The target is a PPOX class F420-dependent oxidoreductase from Halobacteria, possibly a single domain of it.

Target sequence: MASIPVEFQDLFERGAPVQLATVLPDGMPHVTPVFAEYDGEHVLFNTMRGRRKERNIRNNPNVGVSVTDPDDPYRYLSISGEVVGVTEDGAVEHVHHIARKFMDVPEYPNLDDEPNPRVVVRIRPVQVRAIDEPERSD

Starting nanobody, numbered sequentially along the chain: QVKLEESGGGLVQAGGSLRLSCAASGSVSSIRAVGWFRQAPGKEREFVADIEWISGNTYYADSVKGRFTIYRDNYKNTVYLQMNSLKPEDTAVYYCNAEMVEPLLDYWGQGTQVTVSS

Predicted starting complex, target first:
Amino acid sequence: MASIPVEFQDLFERGAPVQLATVLPDGMPHVTPVFAEYDGEHVLFNTMRGRRKERNIRNNPNVGVSVTDPDDPYRYLSISGEVVGVTEDGAVEHVHHIARKFMDVPEYPNLDDEPNPRVVVRIRPVQVRAIDEPERSD
Amino acid sequence: QVKLEESGGGLVQAGGSLRLSCAASGSVSSIRAVGWFRQAPGKEREFVADIEWISGNTYYADSVKGRFTIYRDNYKNTVYLQMNSLKPEDTAVYYCNAEMVEPLLDYWGQGTQVTVSS
């Protein structure tokens, strides 16, 4: 299967959300921002069970991920992927990790008020397009 | 931060109707969608319906399509769930949920009981 080129893996460490496309029941795309990471094998994000994106991937595991360099709009990843895991185990620790990294807080603040469990979603990249076009001089 | 206040629950006979209300206050301009989940005893909390804050697009669980209507009052930050043709299996605590534009953040109401007697 596809892997993310090493020279583009920094895009998951920039502190910006990525765009996640999931498939609605009628086949239409649904695109929302998520905080995502890459562990060398999977793209990972955290969500609450019952959210639209979680319901969509349960019905259709095919997803898209767009990761744009926040400082260079001509440098980005376009990923076609498949959800291969949705797990509760470790998801509380993971959401606190995501909050520290992307929200700059010591832990995720809303967890005690959430009725449904948190899950880690694991996406296997199927096709990866990596684009890096030089900035133009004006 | 958003506060959600639900109302309109109660006891109703099968075939009857109820309207639930969810009034939102606080950072309401940062809401992406407001909706309803429900939880029957011993079951997971399940999605019922939601409405996107700006576009007005609505989505429904298959179990409630054609019977429930979600809508927003344009002059209030209040979302309504009109529940018609109620069945005993609709008995649950109904929770309002606000999904924010920020990736992780949701807010929840305290819930309102709906009981449908046969």

All structures here are computed rather than measured, so every effect on binding is a prediction.

The first candidate, V101W, may make the binder more potent than the starting design, going by the model. Val101, in CDR3, only grazes the target's Pro33, whereas tryptophan reaches along the same strand to brush Val31 and Thr32 as well. Elsewhere, binder Arg32 gains a hydrogen bond to target His30, although binder Glu44 nears the like-charged target Glu88 and contacts with target Asn110 and Asn116 lapse. The broad indole probably covers surface that valine cannot reach, and the design with Trp101 becomes the running best.

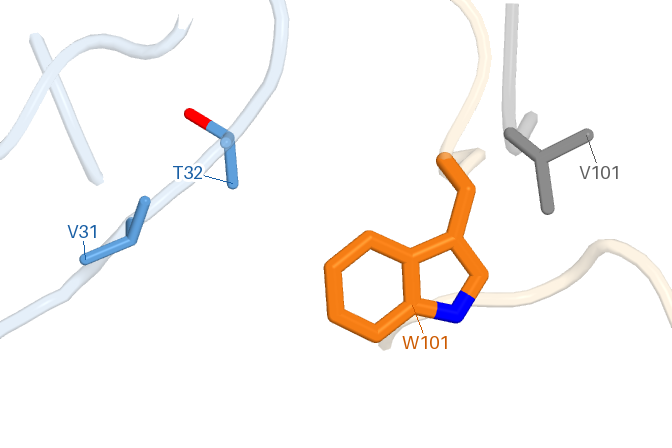
V101W beside target Val31 and Thr32, with the old side chain in gray, the new one in orange and target residues in blue. Each close-up shows one of several predicted models, with close polar atoms joined by dashes; the description keeps to bonds found in a majority of the models.

Consider D106P, which is predicted to weaken binding severely. Asp106, in CDR3, lies against the target's loop residue Arg51 and forms a salt bridge with it. With proline there, the model cannot place the binder reliably, so there are no new contacts to read. Proline removes the charge, but it also removes the backbone NH and restricts the chain, which may distort the loop. Asp106 stays.

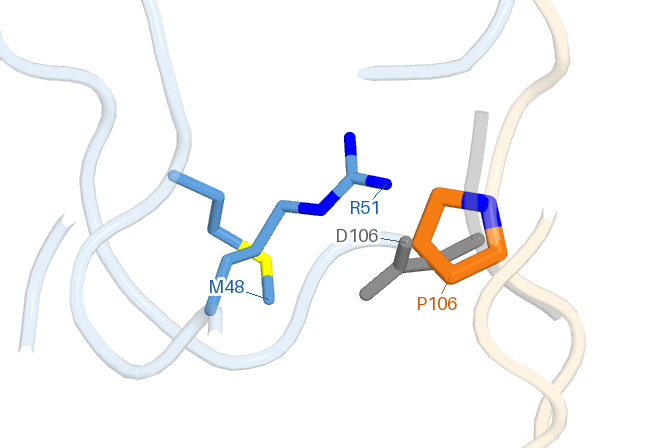
D106P with target Met48 and Arg51.

With E102H, modelled binding rises sharply. Glu102 in CDR3 has no consistent partner, but histidine settles against target Phe35 and Met103, and its backbone hydrogen-bonds to target Arg51. Nearby, binder Pro103 gains a backbone bond to Arg51 too, and binder Leu105 meets target Tyr108. Binder Arg32 gives up its hydrogen bond to target His30 and leans on target Arg52. A compact, largely neutral ring plausibly suits this hydrophobic patch far better than a carboxylate and helps seat the whole loop. His102 joins the running best.

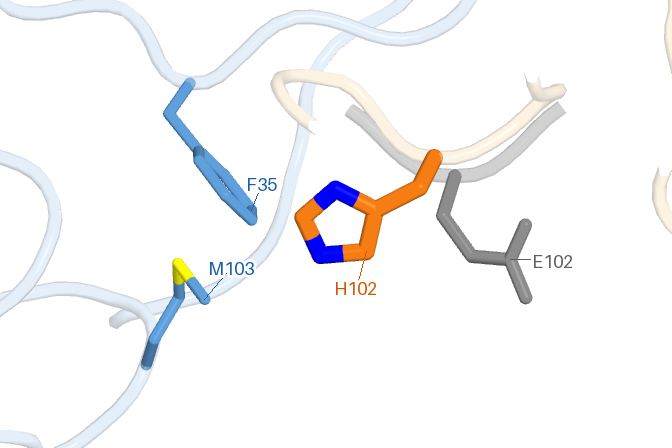
E102H with target Phe35 and Met103.

For S30E+W101R, the prediction against the running best is much worse. Position 30, in CDR1, makes no lasting contact as either serine or glutamate. Trp101 by now rests on target Thr32, and arginine finds nothing in its place. Binder Arg32 also leaves target His30 and Arg52, and binder Asp50 loses its salt bridge to target Arg55. I suspect the trade of an indole for a positive charge near an already basic surface, but the swaps are not separated. Neither is kept.

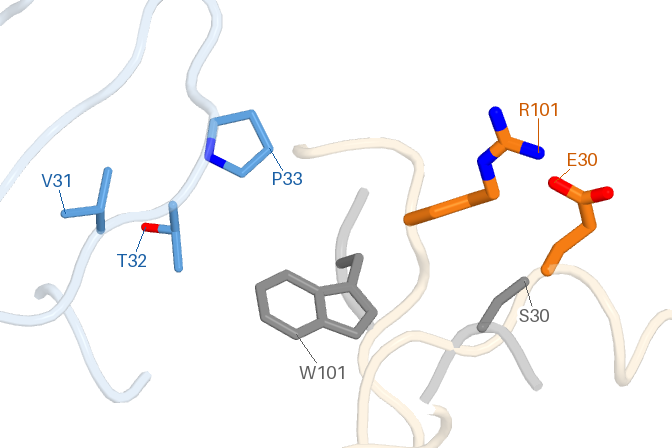
S30E+W101R, shown with target Val31, Thr32 and Pro33.

M100L may leave the binder about as potent as the running best, by the model's estimate. This CDR3 residue hydrogen-bonds to target Arg51 through its backbone, which leucine does just as methionine does. The side chain seems to matter little between these two similar hydrophobic residues, and Met100 remains.

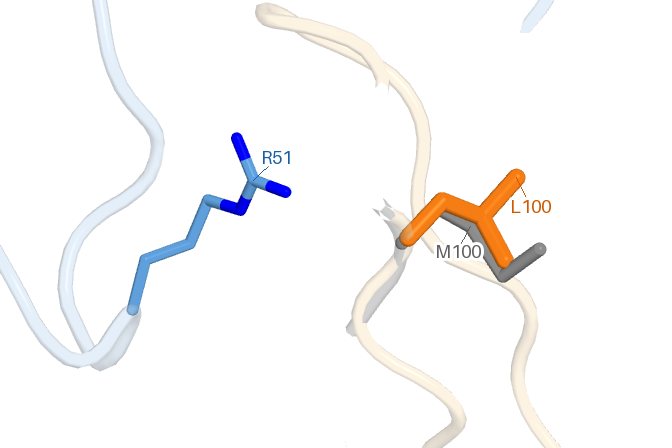
M100L with target Arg51.

Take L105Y+Y107L, which is expected to change binding little. In CDR3, Leu105 lies against the target's loop residues Tyr108 and Asn110, and tyrosine here keeps only Asn110. Binder Tyr107 skims Asn110, and leucine loses that touch. Binder Leu104 picks up target Ile98 but drops its backbone bond to target Tyr108, while His102 slips off target Phe35. The interface appears to absorb these shifts with no net benefit, so the running best stands.

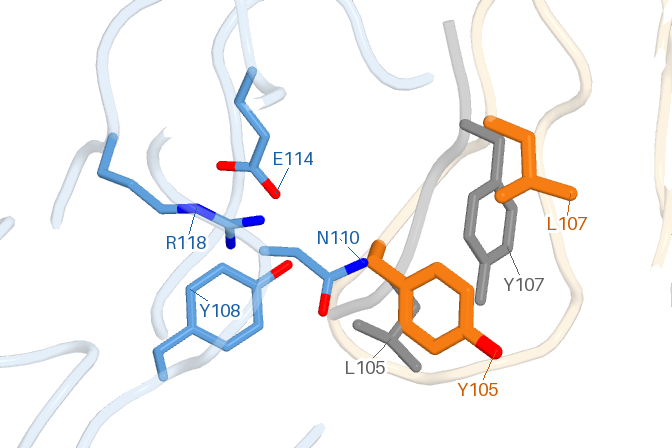
L105Y+Y107L with target Tyr108, Asn110, Glu114 and Arg118.

On trying E99Q+H102F, computed binding drops steeply. Glu99, in CDR3, lies along target Arg51 and accepts a hydrogen bond from the backbone of target Arg52, while glutamine is only in glancing contact with them. Phenylalanine at 102 holds none of histidine's contacts, and the backbone bonds from binder Met100 and Pro103 to Arg51 go too. The lost charge, the larger and less polar ring, or both could be loosening CDR3. Both swaps are dropped.

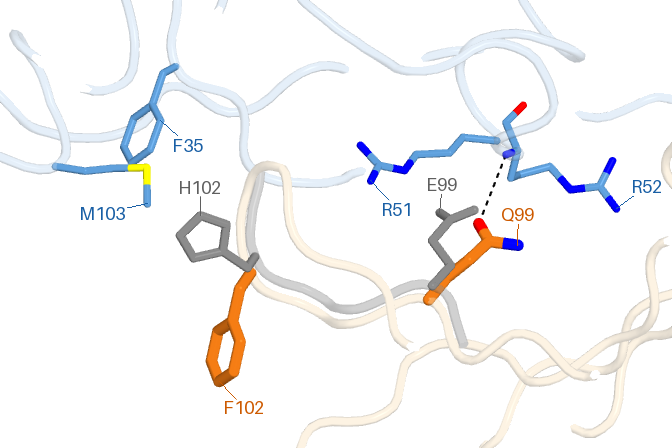
E99Q+H102F with target Phe35, Arg51, Arg52 and Met103.

The entry for D50I+L104Y reads far worse than the running best in predicted binding. Asp50, in CDR2, forms salt bridges with Arg52 and Arg55 on a target helix. Leu104, in CDR3, nestles among target Phe35, Val95 and Tyr108, with backbone bonds to Tyr108 and Arg118. The variant yields no trustworthy docked arrangement. Isoleucine cannot pair with the arginines, and tyrosine may overfill the leucine's pocket. Either could suffice, and neither goes forward.

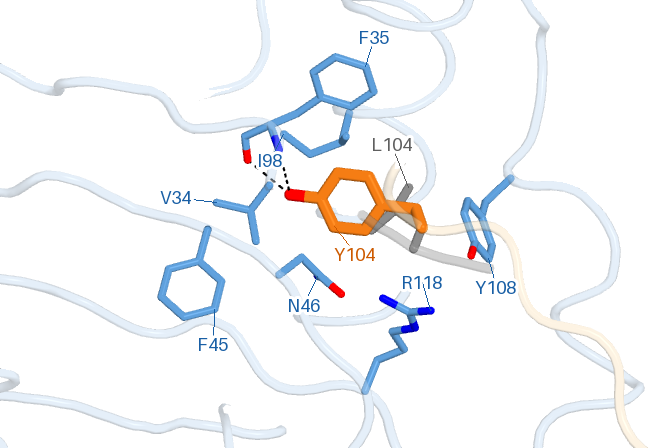
L104Y with target Val34, Phe35, Phe45, Asn46, Ile98, Tyr108 and Arg118.

H102Q is predicted to render the binder far less potent than the running best. Glutamine loses the contacts with target Phe35 and Met103 and the backbone bond to Arg51, and the gains that histidine brought to binder Arg32, Pro103 and Leu105 unwind. Since this amide is neutral, simply removing glutamate's charge does not seem to explain histidine's advantage. Taken with the phenylalanine variant, it suggests a need for a small, polar ring. His102 stays.

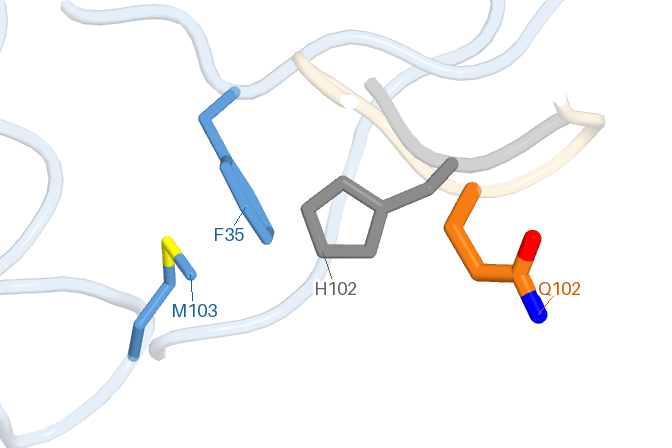
H102Q with target Phe35 and Met103.

Now consider Y59D, which tends to leave modelled binding where it is. Tyr59, in CDR2, covers target Leu24, Pro25 and Arg52. Aspartate exchanges that packing for salt bridges to target Arg52 and Arg55, while binder Asp50 loses its own bridge to Arg52. The new acid may partly be taking over an existing job, making this an even trade. Tyr59 is retained.

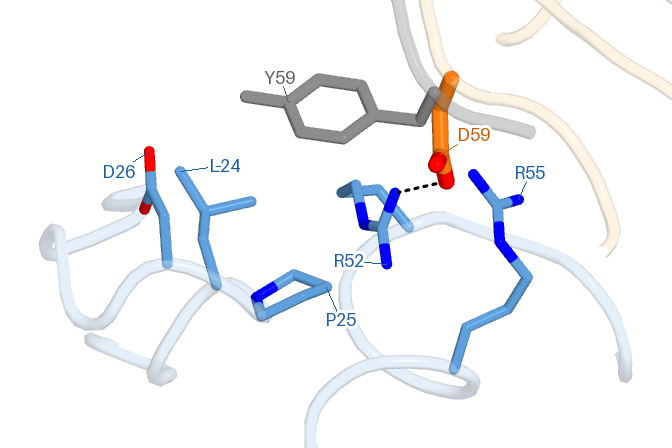
Y59D with target Leu24, Pro25, Asp26, Arg52 and Arg55.

With R32K+E99T, binding falls in the model. Binder Arg32, in CDR1, lies against target His30 and Arg52, despite sharing the latter's charge. Lysine hydrogen-bonds to His30 and touches target Thr32, but leaves Arg52. Threonine at 99 loses glutamate's hold on target Arg51 and Arg52, and the bridge from binder Asp50 to target Arg55 disappears. Both swaps withdraw from the same basic stretch, so I cannot apportion the loss, and both are set aside.

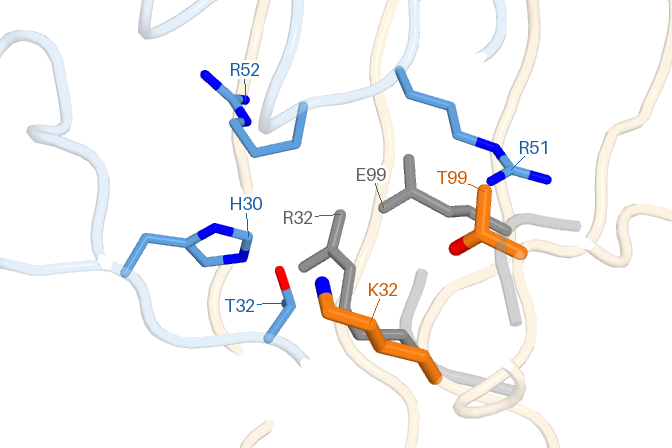
R32K+E99T with target His30, Thr32, Arg51 and Arg52.

For E52N, the computed result is equivalent to the running best. Binder Glu52, in CDR2, only brushes target His30, and asparagine has no regular partner, though binder Tyr59 gains a hydrogen bond to target Asp26. This looks like a peripheral position whose charge contributes little. Glu52 remains.

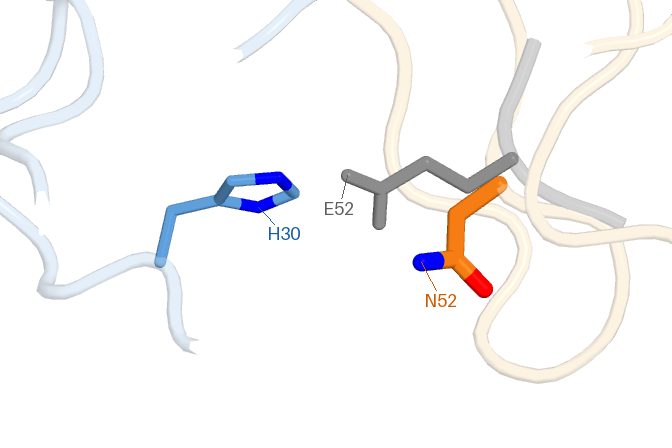
E52N with target His30.

R32T may make the binder much less potent than the running best, according to the model. Where arginine spans target His30 and Arg52, the threonine variant has no dependable bound structure to inspect. A short, branched side chain presumably cannot cover that distance and might also disturb CDR1. Arg32 is kept.

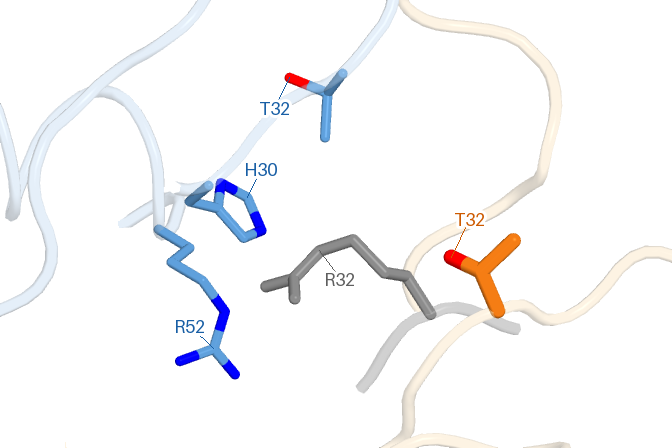
R32T with target His30, Thr32 and Arg52.

Then take R32N, which is expected to worsen binding, though less drastically. The binder still docks, but asparagine makes no sustained contact with target His30 or Arg52. Removing the like-charge pairing thus brings no net reward. Arginine's length and flat guanidinium group, which can stack on rings and on other arginines, probably outweigh the repulsion, and it stays in the running best.

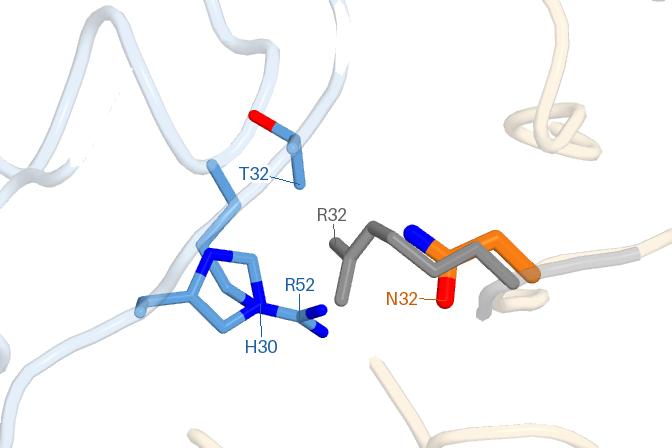
R32N with target His30, Thr32 and Arg52.

On trying E52L+E99Y, predicted binding drops a long way. Leucine at binder position 52 just skims target Leu24 and His30. Tyrosine at 99 spreads over target Thr32, Arg51, Arg52 and Lys53 and hydrogen-bonds to Lys53, but lacks glutamate's bond to the Arg52 backbone. Binder Arg32 comes off Arg52, and Met100 loses its backbone bond to Arg51 as Leu104 gains one. Wider contact may not make up for a missing acid beside these basic residues, although E52L could share the blame. Neither swap is carried on.

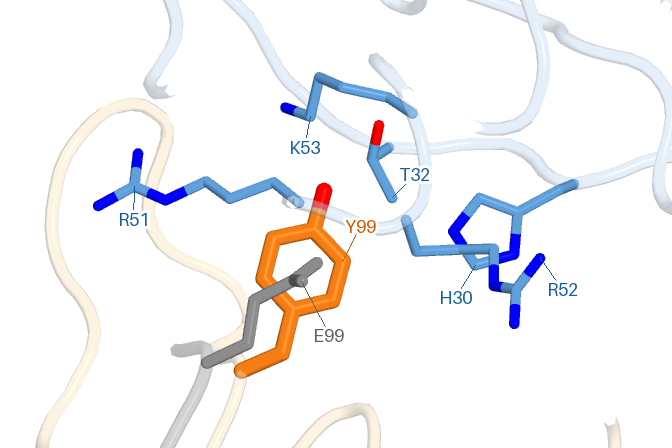
E99Y with target His30, Thr32, Arg51, Arg52 and Lys53.

For L105Y+D106S, the prediction is better than the running best. Tyr105 keeps leucine's contacts with target Tyr108 and Asn110, extends to target Met103 and Pro109, and makes a backbone bond to Arg51. Ser106 gives up aspartate's salt bridge and lightly touches target Met48, Arg51 and Asn110. Binder Glu99 now supplies the salt bridge to Arg51, and Leu104 replaces Pro103 in bonding to it through the backbone. Tyr105 brought no gain alongside Y107L, so serine may help it settle, but neither swap is tested alone. Losing the acid at 106 is tolerated here, which points to backbone restriction as proline's likelier problem. Both swaps are kept.

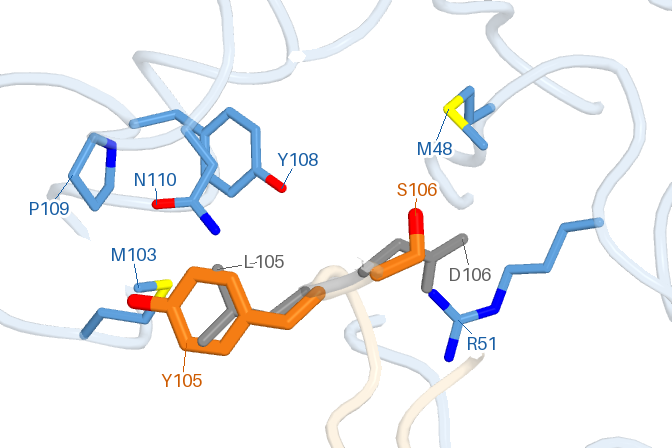
L105Y+D106S with target Met48, Arg51, Met103, Tyr108, Pro109 and Asn110.

The overall best carries V101W+E102H+L105Y+D106S. It is predicted to bind far better than the starting design, with a confidently modelled interface.

Final sequence: QVKLEESGGGLVQAGGSLRLSCAASGSVSSIRAVGWFRQAPGKEREFVADIEWISGNTYYADSVKGRFTIYRDNYKNTVYLQMNSLKPEDTAVYYCNAEMWHPLYSYWGQGTQVTVSS

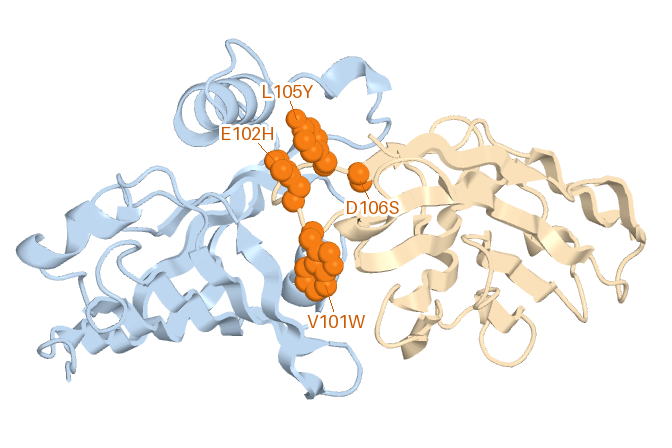
The whole final complex, with the target in pale blue, the binder in pale orange and the side chains that differ from the start as orange spheres.

For this target, the predictions favor a CDR3 that offers backbone hydrogen bonds to target Arg51 while covering the hydrophobic surface around Phe35. Histidine at binder position 102 has the clearest support, along with tryptophan at 101. Leu104 fills the pocket of target Phe35, Val95 and Tyr108, and Tyr105, paired with Ser106, reaches the loop from Tyr108 to Asn110. Target Arg51, Arg52 and Arg55 are met by binder Glu99 and Asp50, though those acids and Leu104 were only ever changed in pairs of swaps. Binder Arg32 supplies the reach to target His30 and Arg52, and framework Phe37, Glu44, Arg45, Phe47 and Trp108 complete the interface without having been varied.

Binder positions 52, 59 and 100 tolerate the single swaps tried. The predictions argue against proline at 106, short side chains at 32 and glutamate or glutamine at 102, and, less directly, against phenylalanine at 102, arginine at 101, tyrosine at 104 and removing the acids at 50 and 99.